A binder for this site on the YutG/PgpA domain-containing protein faced a mixed chemical problem. Helices and loops presented nonpolar side chains among amides, charged groups and exposed backbone, so the binder had to cover greasy surface while compensating polar groups for lost water.

Target sequence: MKDKDSMDLLEKTARKWLHERGVEIEDIAQLVMYLQQKYHPDLELKECVYNVERVLTKREVQNAILTGIQLDILAEKKMLEQPLQSIIEVDEGLYGVDEILAFSIVNVYGSIGFTNYGYIDKQKPGILERLNDKSSGACHTFLDDIVGAIAAAASSRLAHRAEHAE

Starting nanobody (VHH) sequence: QVQLVESGGGLVQAGGSLRLSCAASGSDLSKFLTGWYRQAPGKQRELVAAIFSNGSINYADSVKGRFTLSRDNAKNTVYLQMNSLKPEDTAVYYCNVFSDRSYWGQGTQVTVSS

The predicted pose of the binder on its target:
């Protein structure tokens, strides 16, 4: 096993692919702030970033990121077989697998994450508005849901730590 | 050091309009989550409208279609245009920027009479 100071390949790849798809850690941290500021008026950006980064260390999260981003990329390049190509490319309403993948991220931190995920998935705040813009020709069917789920999971993690610290 | 100066509050009849302004110094509002919150007496402070660094704007459901948030990056100022005001909108309105932490203005009173 590699030492603890060395980020493993799966985590490094997940972070790299998020960045290459135009999603920075601070974009996600702003979503955490949006979700949590009401409950934590003294919340600092570094706490939001810290919790996002802790979510990214989880194997389930890393697998979801790699899977979803890879499918988005293949759809953009028209490299999926039909009918899956058309389904993912247009983000067909009855597909739902992207949301199930996102739930695998949210579920790591329990039921309050599902409420936060549902809220920001409907509202599409911040970076999620750009990712949901279908006019660009980019495919973000999975990335939109994944980023929202990471923010929701990090928000749940932050809330749990505050309760424990009491 | 970050300073936020709100202006534009006052007394207005129901159905009227007000425009709130928040001028910032010590922080570039275009880089951070910025917005307006309000607090009525005895109630919890609530989000009214927020603008993200990328320009995305989100509104509370209670104000959608009536309030418009905008940002003038050259003046380092955010605005809240409040139309079709209701007595329920009566509150102290606070400007907020979230950089390394939250910074708040002192608030401006908005009172909507019926």
């Amino acid at each position: 096993m590699k030492d603890k100071d060395s980020m493993d390949l799966l985590e490094k790849t997940a972070r790299k692919w998020l960045h290459e798809r135009g999603v920075e850690i601070e974009d996600i941290a702003q979503l955490v702030m949006y979700l949590q500021q009401k409950y934590h008026p003294d919340l600092e950006l570094k706490e939001c970033v810290y919790n996002v980064e802790r979510v990214l260390t989880k194997r389930e999260v890393q697998n979801a990121i790699l899977t979803g981003i890879q499918l988005d990329i293949l759809a953009e390049k028209k490299m999926l077989e039909q009918p899956l190509q058309s389904i993912i490319e247009v983000d067909e309403g009855l597909y739902g697998v992207d949301e199930i993948l996102a739930f695998s991220i949210v579920n790591v931190y329990g039921s309050i994450g599902f409420t936060n995920y549902g809220y920001i998935d409907k509202q599409k705040p911040g970076i999620l508005e750009r990712l949901n813009d279908k006019s660009s020709g980019a495919c973000h069917t999975f990335l939109d849901d994944i980023v929202g789920a990471i923010a929701a999971a990090a928000s749940s993690r932050l809330a749990h730590r505050a309760e424990h610290a009491e | 050091q970050v300073q936020l100066v709100e202006s534009g509050g006052g007394l207005v009849q129901a159905g009227g309009s007000l425009r709130l302004s928040c001028a910032a110094s010590g922080s570039d509002l275009s880089k951070f989550l910025t917005g307006w919150y309000r607090q009525a007496p005895g109630k919890q402070r609530e989000l009214v409208a927020a603008i993200f660094s990328n320009g995305s704007i989100n509104y509370a459901d209670s104000v959608k279609g009536r309030f418009t948030l905008s940002r003038d990056n050259a003046k380092n100022t955010v605005y809240l245009q409040m139309n079709s005001l209701k007595p329920e909108d009566t509150a102290v309105y606070y400007c907020n920027v979230f950089s390394d932490r939250s910074y708040w203005g002192q608030g401006t009173q908005v009172t909507v009479s019926s």

All structures were modelled and all effects on binding predicted from them, with nothing measured. Numbering ran sequentially along each chain, without an antibody scheme. Each variant was made from and compared with the template, the best design up to that point. Below, changed residues are the binder's, and the residues they touched are the target's.

The first change, N54V in CDR2, replaced an asparagine that lay against G126 and hydrogen-bonded to its backbone. Predicted binding was greatly improved. Valine touched G126, I127 and R130, suggesting that nonpolar contact was worth more here than the hydrogen bond. This variant became the template.

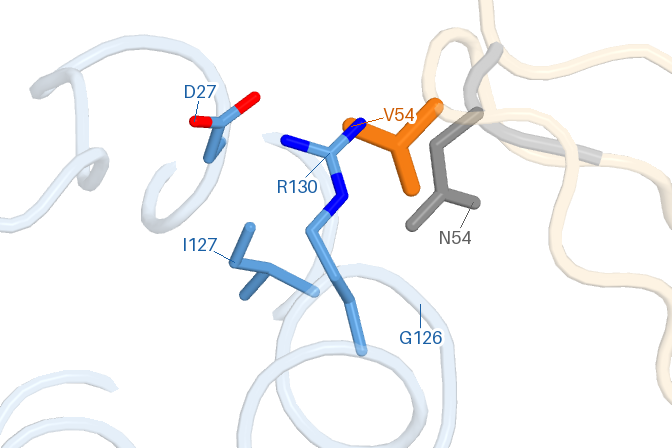
N54V beside target D27, G126, I127 and R130, with the old side chain gray, the new one orange and target residues blue. Throughout, dashed lines are the polar contacts of just the one model drawn; a bond that most other predictions lack is treated as absent in the text.

Next, F52V in CDR2 came with N96H and S102L in CDR3. F52 had contacted Q30, L31, Y34, P125 and G126, while N96 and S102 hydrogen-bonded to Q37. The predicted loss was large, and no reliable pose emerged. Valine may have been too small to replace the ring, although no change was isolated.

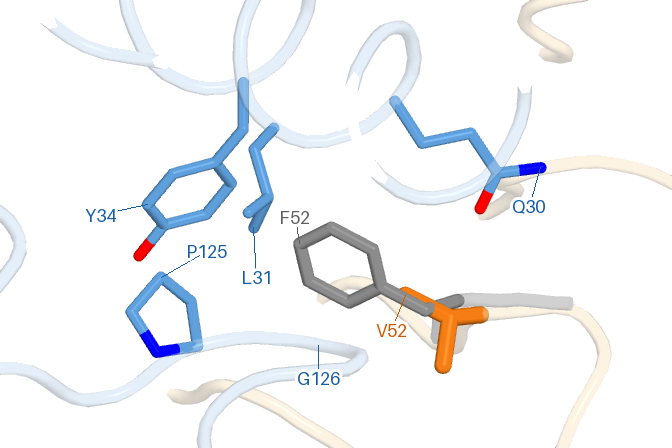
F52V laid onto the template's pose, with target Q30, L31, Y34, P125 and G126.

F52T, S53N and V54M together altered that same ring, a serine hydrogen-bonded to Q30, and the valine against G126, I127 and R130. Predicted binding was sharply reduced, and the binder could not be placed with confidence. Removing the ring was again a plausible but unproven cause.

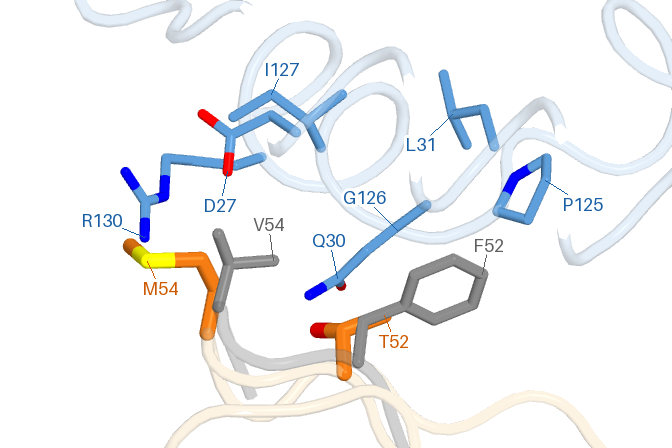
F52T and V54M laid onto the template's pose, with target D27, Q30, L31, P125, G126, I127 and R130.

N58E changed a CDR2 asparagine resting on Y34 and P125. Predicted binding was reduced. Glutamate kept both contacts, so the cost may have come from its extra length or charge.

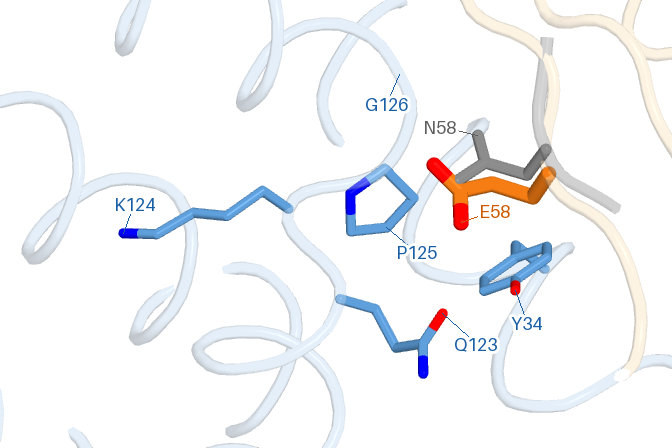
N58E with target Y34, Q123, K124, P125 and G126.

S53I was combined with S99P and R101K in CDR3. S53 had hydrogen-bonded to Q30, S99 had grazed L45, and R101 had leaned on E44. A large predicted loss followed. Without a dependable pose, the three effects could not be separated.

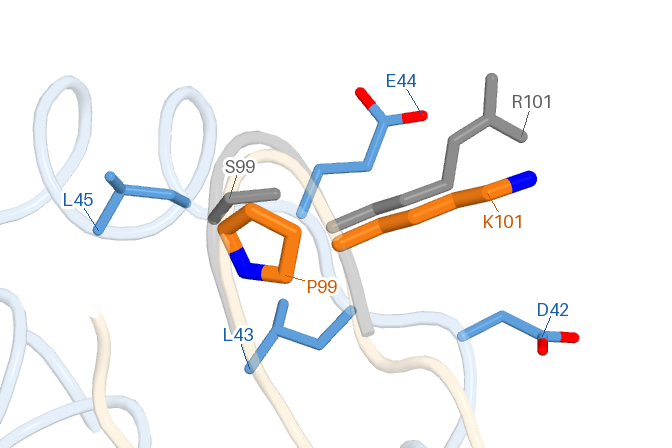
R101K and S99P with target D42, L43, E44 and L45.

S56H replaced a CDR2 serine that nestled against G126 and E129, hydrogen-bonding to the glycine's backbone and to the glutamate. Predicted binding was greatly reduced. No convincing pose was found, perhaps because a ring could not fit so near the target's backbone.

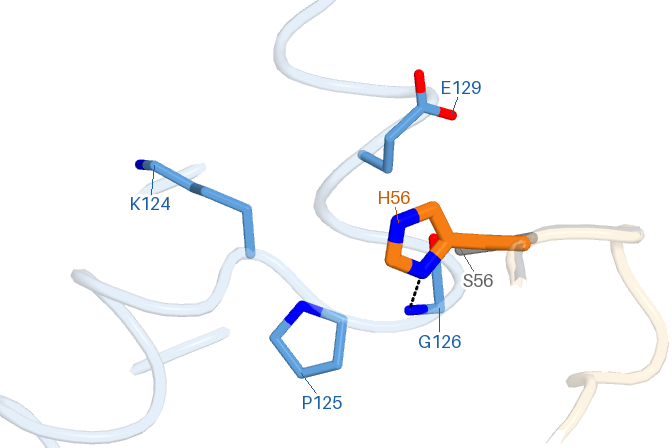
S56H with target K124, P125, G126 and E129.

S56N put an amide in place of the same hydroxyl beside G126 and E129. The result was a large predicted loss. Asparagine retained the serine's contacts, hydrogen bonds included, so these did not explain it. Tight space was one possibility.

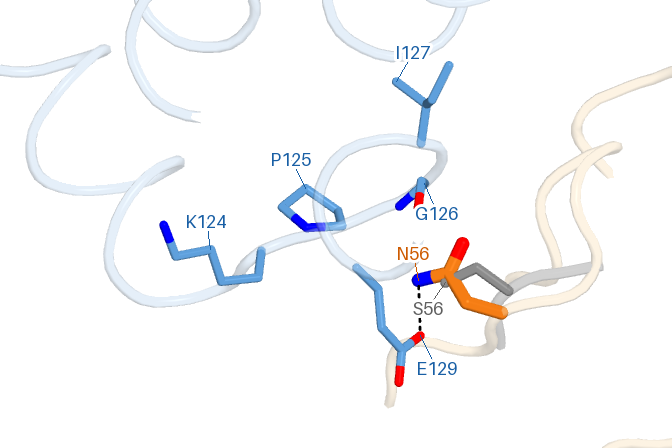
S56N with target K124, P125, G126, I127 and E129.

Another variant joined F32Y in CDR1 with S53R and S99A. F32 had only brushed Q30, S53 had hydrogen-bonded to it, and S99 had skimmed L45. Predicted binding was improved, and all three changes entered the template. R53 formed a salt bridge with D27 and kept a backbone hydrogen bond to Q30, while Y32 and A99 stayed peripheral. The charge pair was a likely contributor, though this variant alone could not establish that.

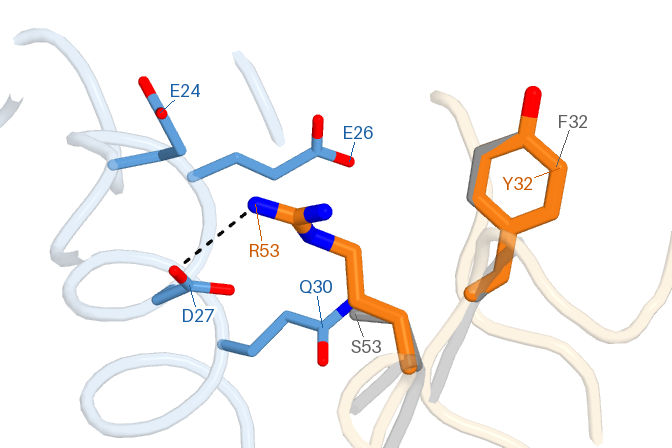
S53R and F32Y with target E24, E26, D27 and Q30.

S56Y, N96Y and F98P replaced the serine at G126 and E129, an asparagine bonded to Q37, and a CDR3 ring lying on M33, L43 and E44. The predicted loss was large, with no trustworthy pose. Added bulk, the missing phenylalanine or proline's rigid backbone could each have contributed.

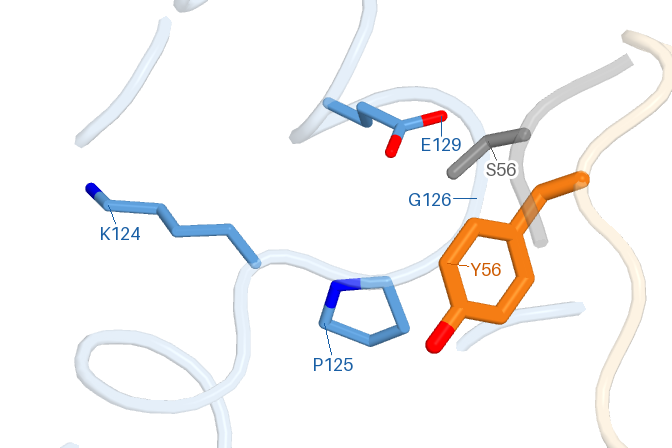
S56Y with target K124, P125, G126 and E129.

R53T changed only the arginine paired with D27. It reduced predicted binding. Threonine hydrogen-bonded to Q30 and lay against it but made no salt bridge, which supported a role for the charge pair.

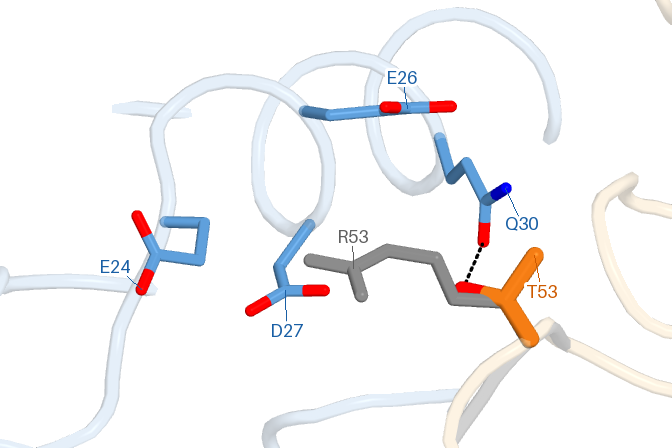
R53T with target E24, E26, D27 and Q30.

S102T added a methyl group to the CDR3 serine bonded to Q37. This brought a predicted gain and was carried into the template. Threonine made two hydrogen bonds to E44, one involving backbone, while binder Y37 and N96 lost theirs to Q37. Its branched side chain may have favored a loop arrangement in which the new bonds outweighed the old.

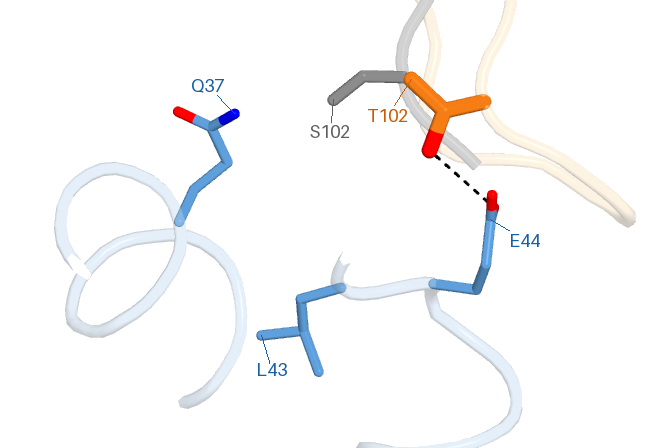
S102T with target Q37, L43 and E44.

Y32D replaced a tyrosine in glancing contact with Q30 and L45. Predicted binding was greatly reduced. Aspartate still grazed Q30, but binder L33, F52 and N58 lost contact with target Y34, L31 and P125, respectively. The ring may have supported neighboring binder residues, or the new charge may have been repelled by nearby target acids.

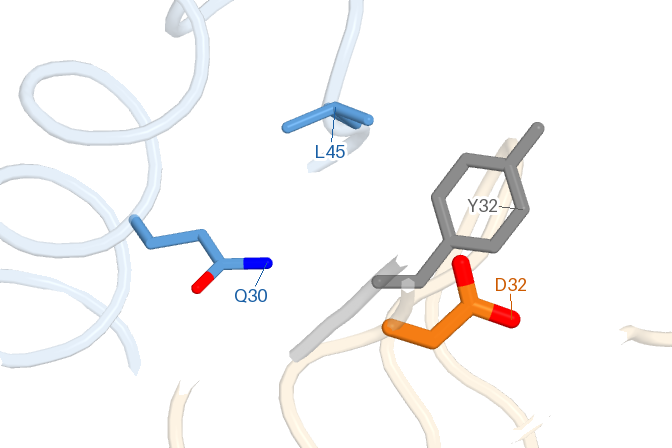
Y32D with target Q30 and L45.

A99T enlarged a CDR3 alanine that scarcely reached L45. A predicted loss resulted. Threonine touched L45 just as lightly, and although binder K31 lost its backbone hydrogen bond to Q30, the local contacts offered no explanation.

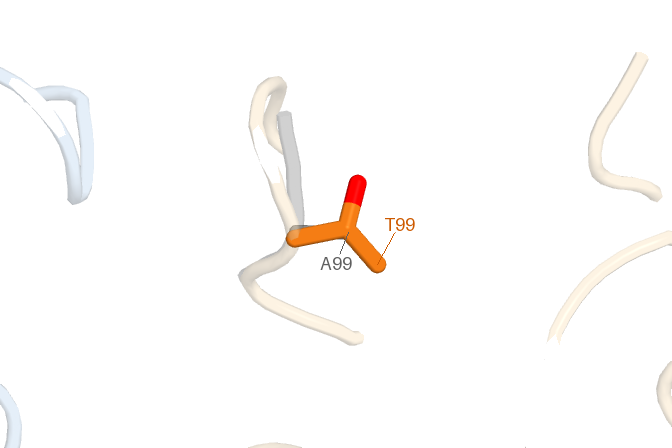
A99T, with no target residue close enough to be drawn.

S56Y was then made alone, at the serine bonded to G126 and E129. Predicted binding was sharply reduced, and no reliable pose remained. Together with histidine and asparagine, tyrosine pointed to a position with little room beyond serine.

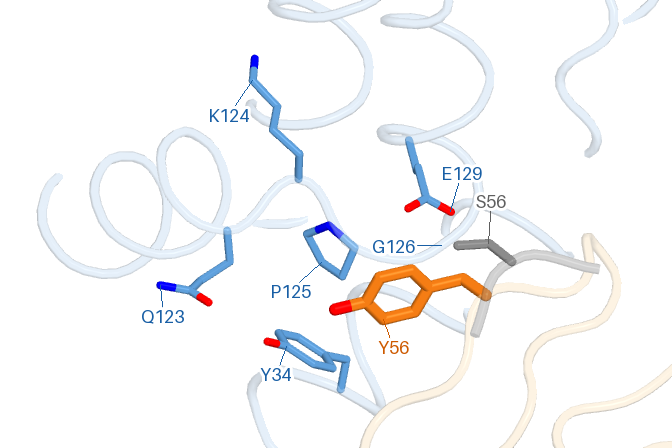
S56Y with target Y34, Q123, K124, P125, G126 and E129.

R53W exchanged the arginine, which now touched E24 as well as D27 and Q30, for tryptophan. The predicted loss was large, leaving the pose uncertain. A bulky neutral ring probably suited this acidic patch poorly.

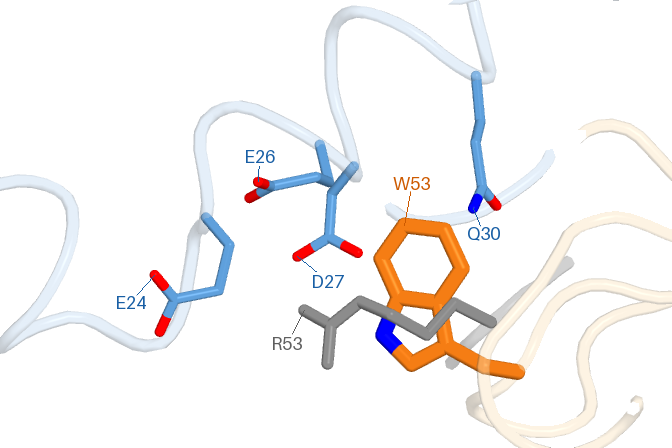
R53W laid onto the template's pose, with target E24, E26, D27 and Q30.

L33F changed a CDR1 leucine seated against target Q30, M33 and Y34. It greatly reduced predicted binding. Phenylalanine lost contact with Y34, and binder F52 with L31, although binder F98 gained partners. The larger ring may have shifted the binder away from its earlier fit.

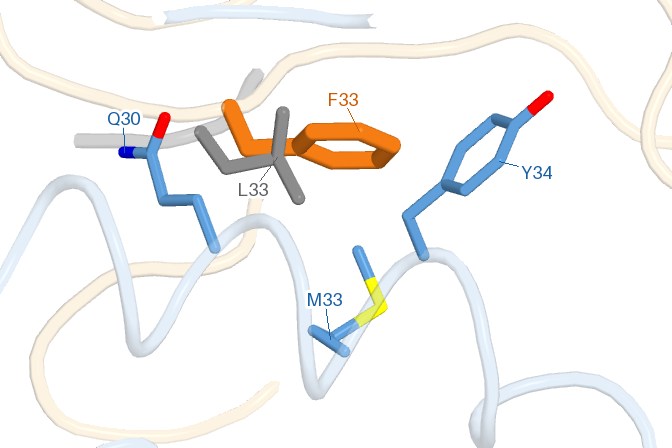
L33F with target Q30, M33 and Y34.

R53K put a different positive side chain in place of the arginine contacting E24, D27 and Q30. There was a large predicted loss. Lysine kept only the backbone hydrogen bond to Q30. Charge alone seemed insufficient, and pairing with D27 probably required arginine's reach and broad guanidinium group.

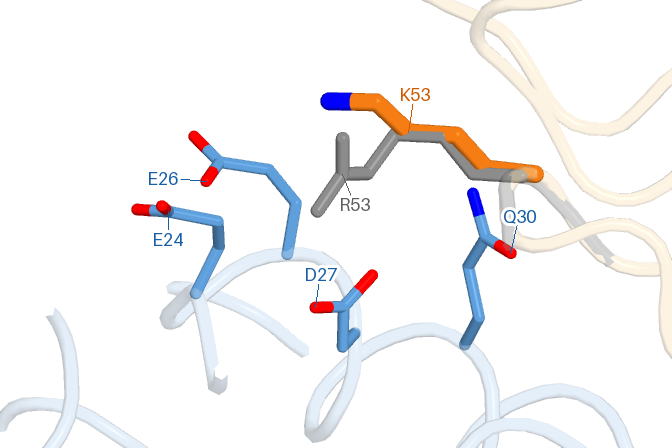
R53K with target E24, E26, D27 and Q30.

L33M came with I57N and N58Q in CDR2. L33 had contacted target Q30, M33 and Y34, I57 had brushed E129, and N58 had rested on Y34 and P125 while hydrogen-bonding to the G126 backbone. Predicted binding was greatly reduced. Methionine kept the leucine's partners, N57 made no lasting contact, and Q58 lacked the hydrogen bond. That missing bond may have mattered, but no single change could be blamed.

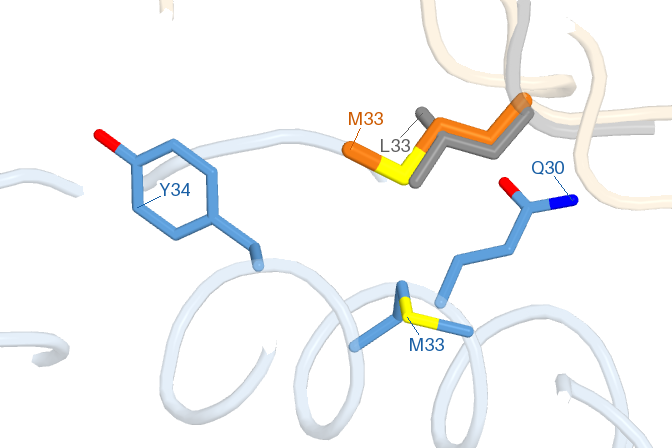
L33M with target Q30, M33 and Y34.

The best design overall carried F32Y, S53R, N54V, S99A and S102T. Its interface was modelled with confidence, and its predicted binding was greatly improved over the start.

Final sequence: QVQLVESGGGLVQAGGSLRLSCAASGSDLSKYLTGWYRQAPGKQRELVAAIFRVGSINYADSVKGRFTLSRDNAKNTVYLQMNSLKPEDTAVYYCNVFADRTYWGQGTQVTVSS

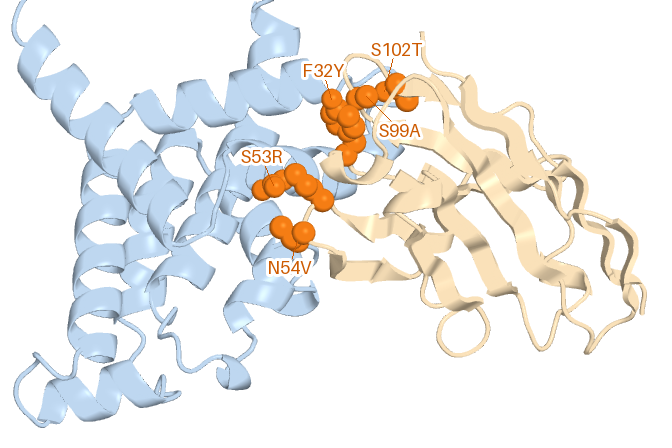
The whole final complex, with the target pale blue, the binder pale orange and side chains that differ from the start as orange spheres.

The predictions favored a nonpolar center, with binder L33 and F52 against target Q30 and Y34, framework L47 also on Y34, and F98 on target M33 and Q37, though L47 was never varied and neither phenylalanine was changed alone. Around that center they favored arginine at binder position 53 for target D27, compact nonpolar valine at 54 for I127, serine at 56 for G126 and E129, asparagine at 58 for Y34, P125 and G126, and threonine at 102 for E44. At the binder's margins, they preferred an aromatic ring to an acid at 32 and alanine to threonine at 99. The changes to avoid, by these predictions, were larger side chains at 56, phenylalanine at 33, glutamate at 58, and replacing the arginine at 53, even with lysine.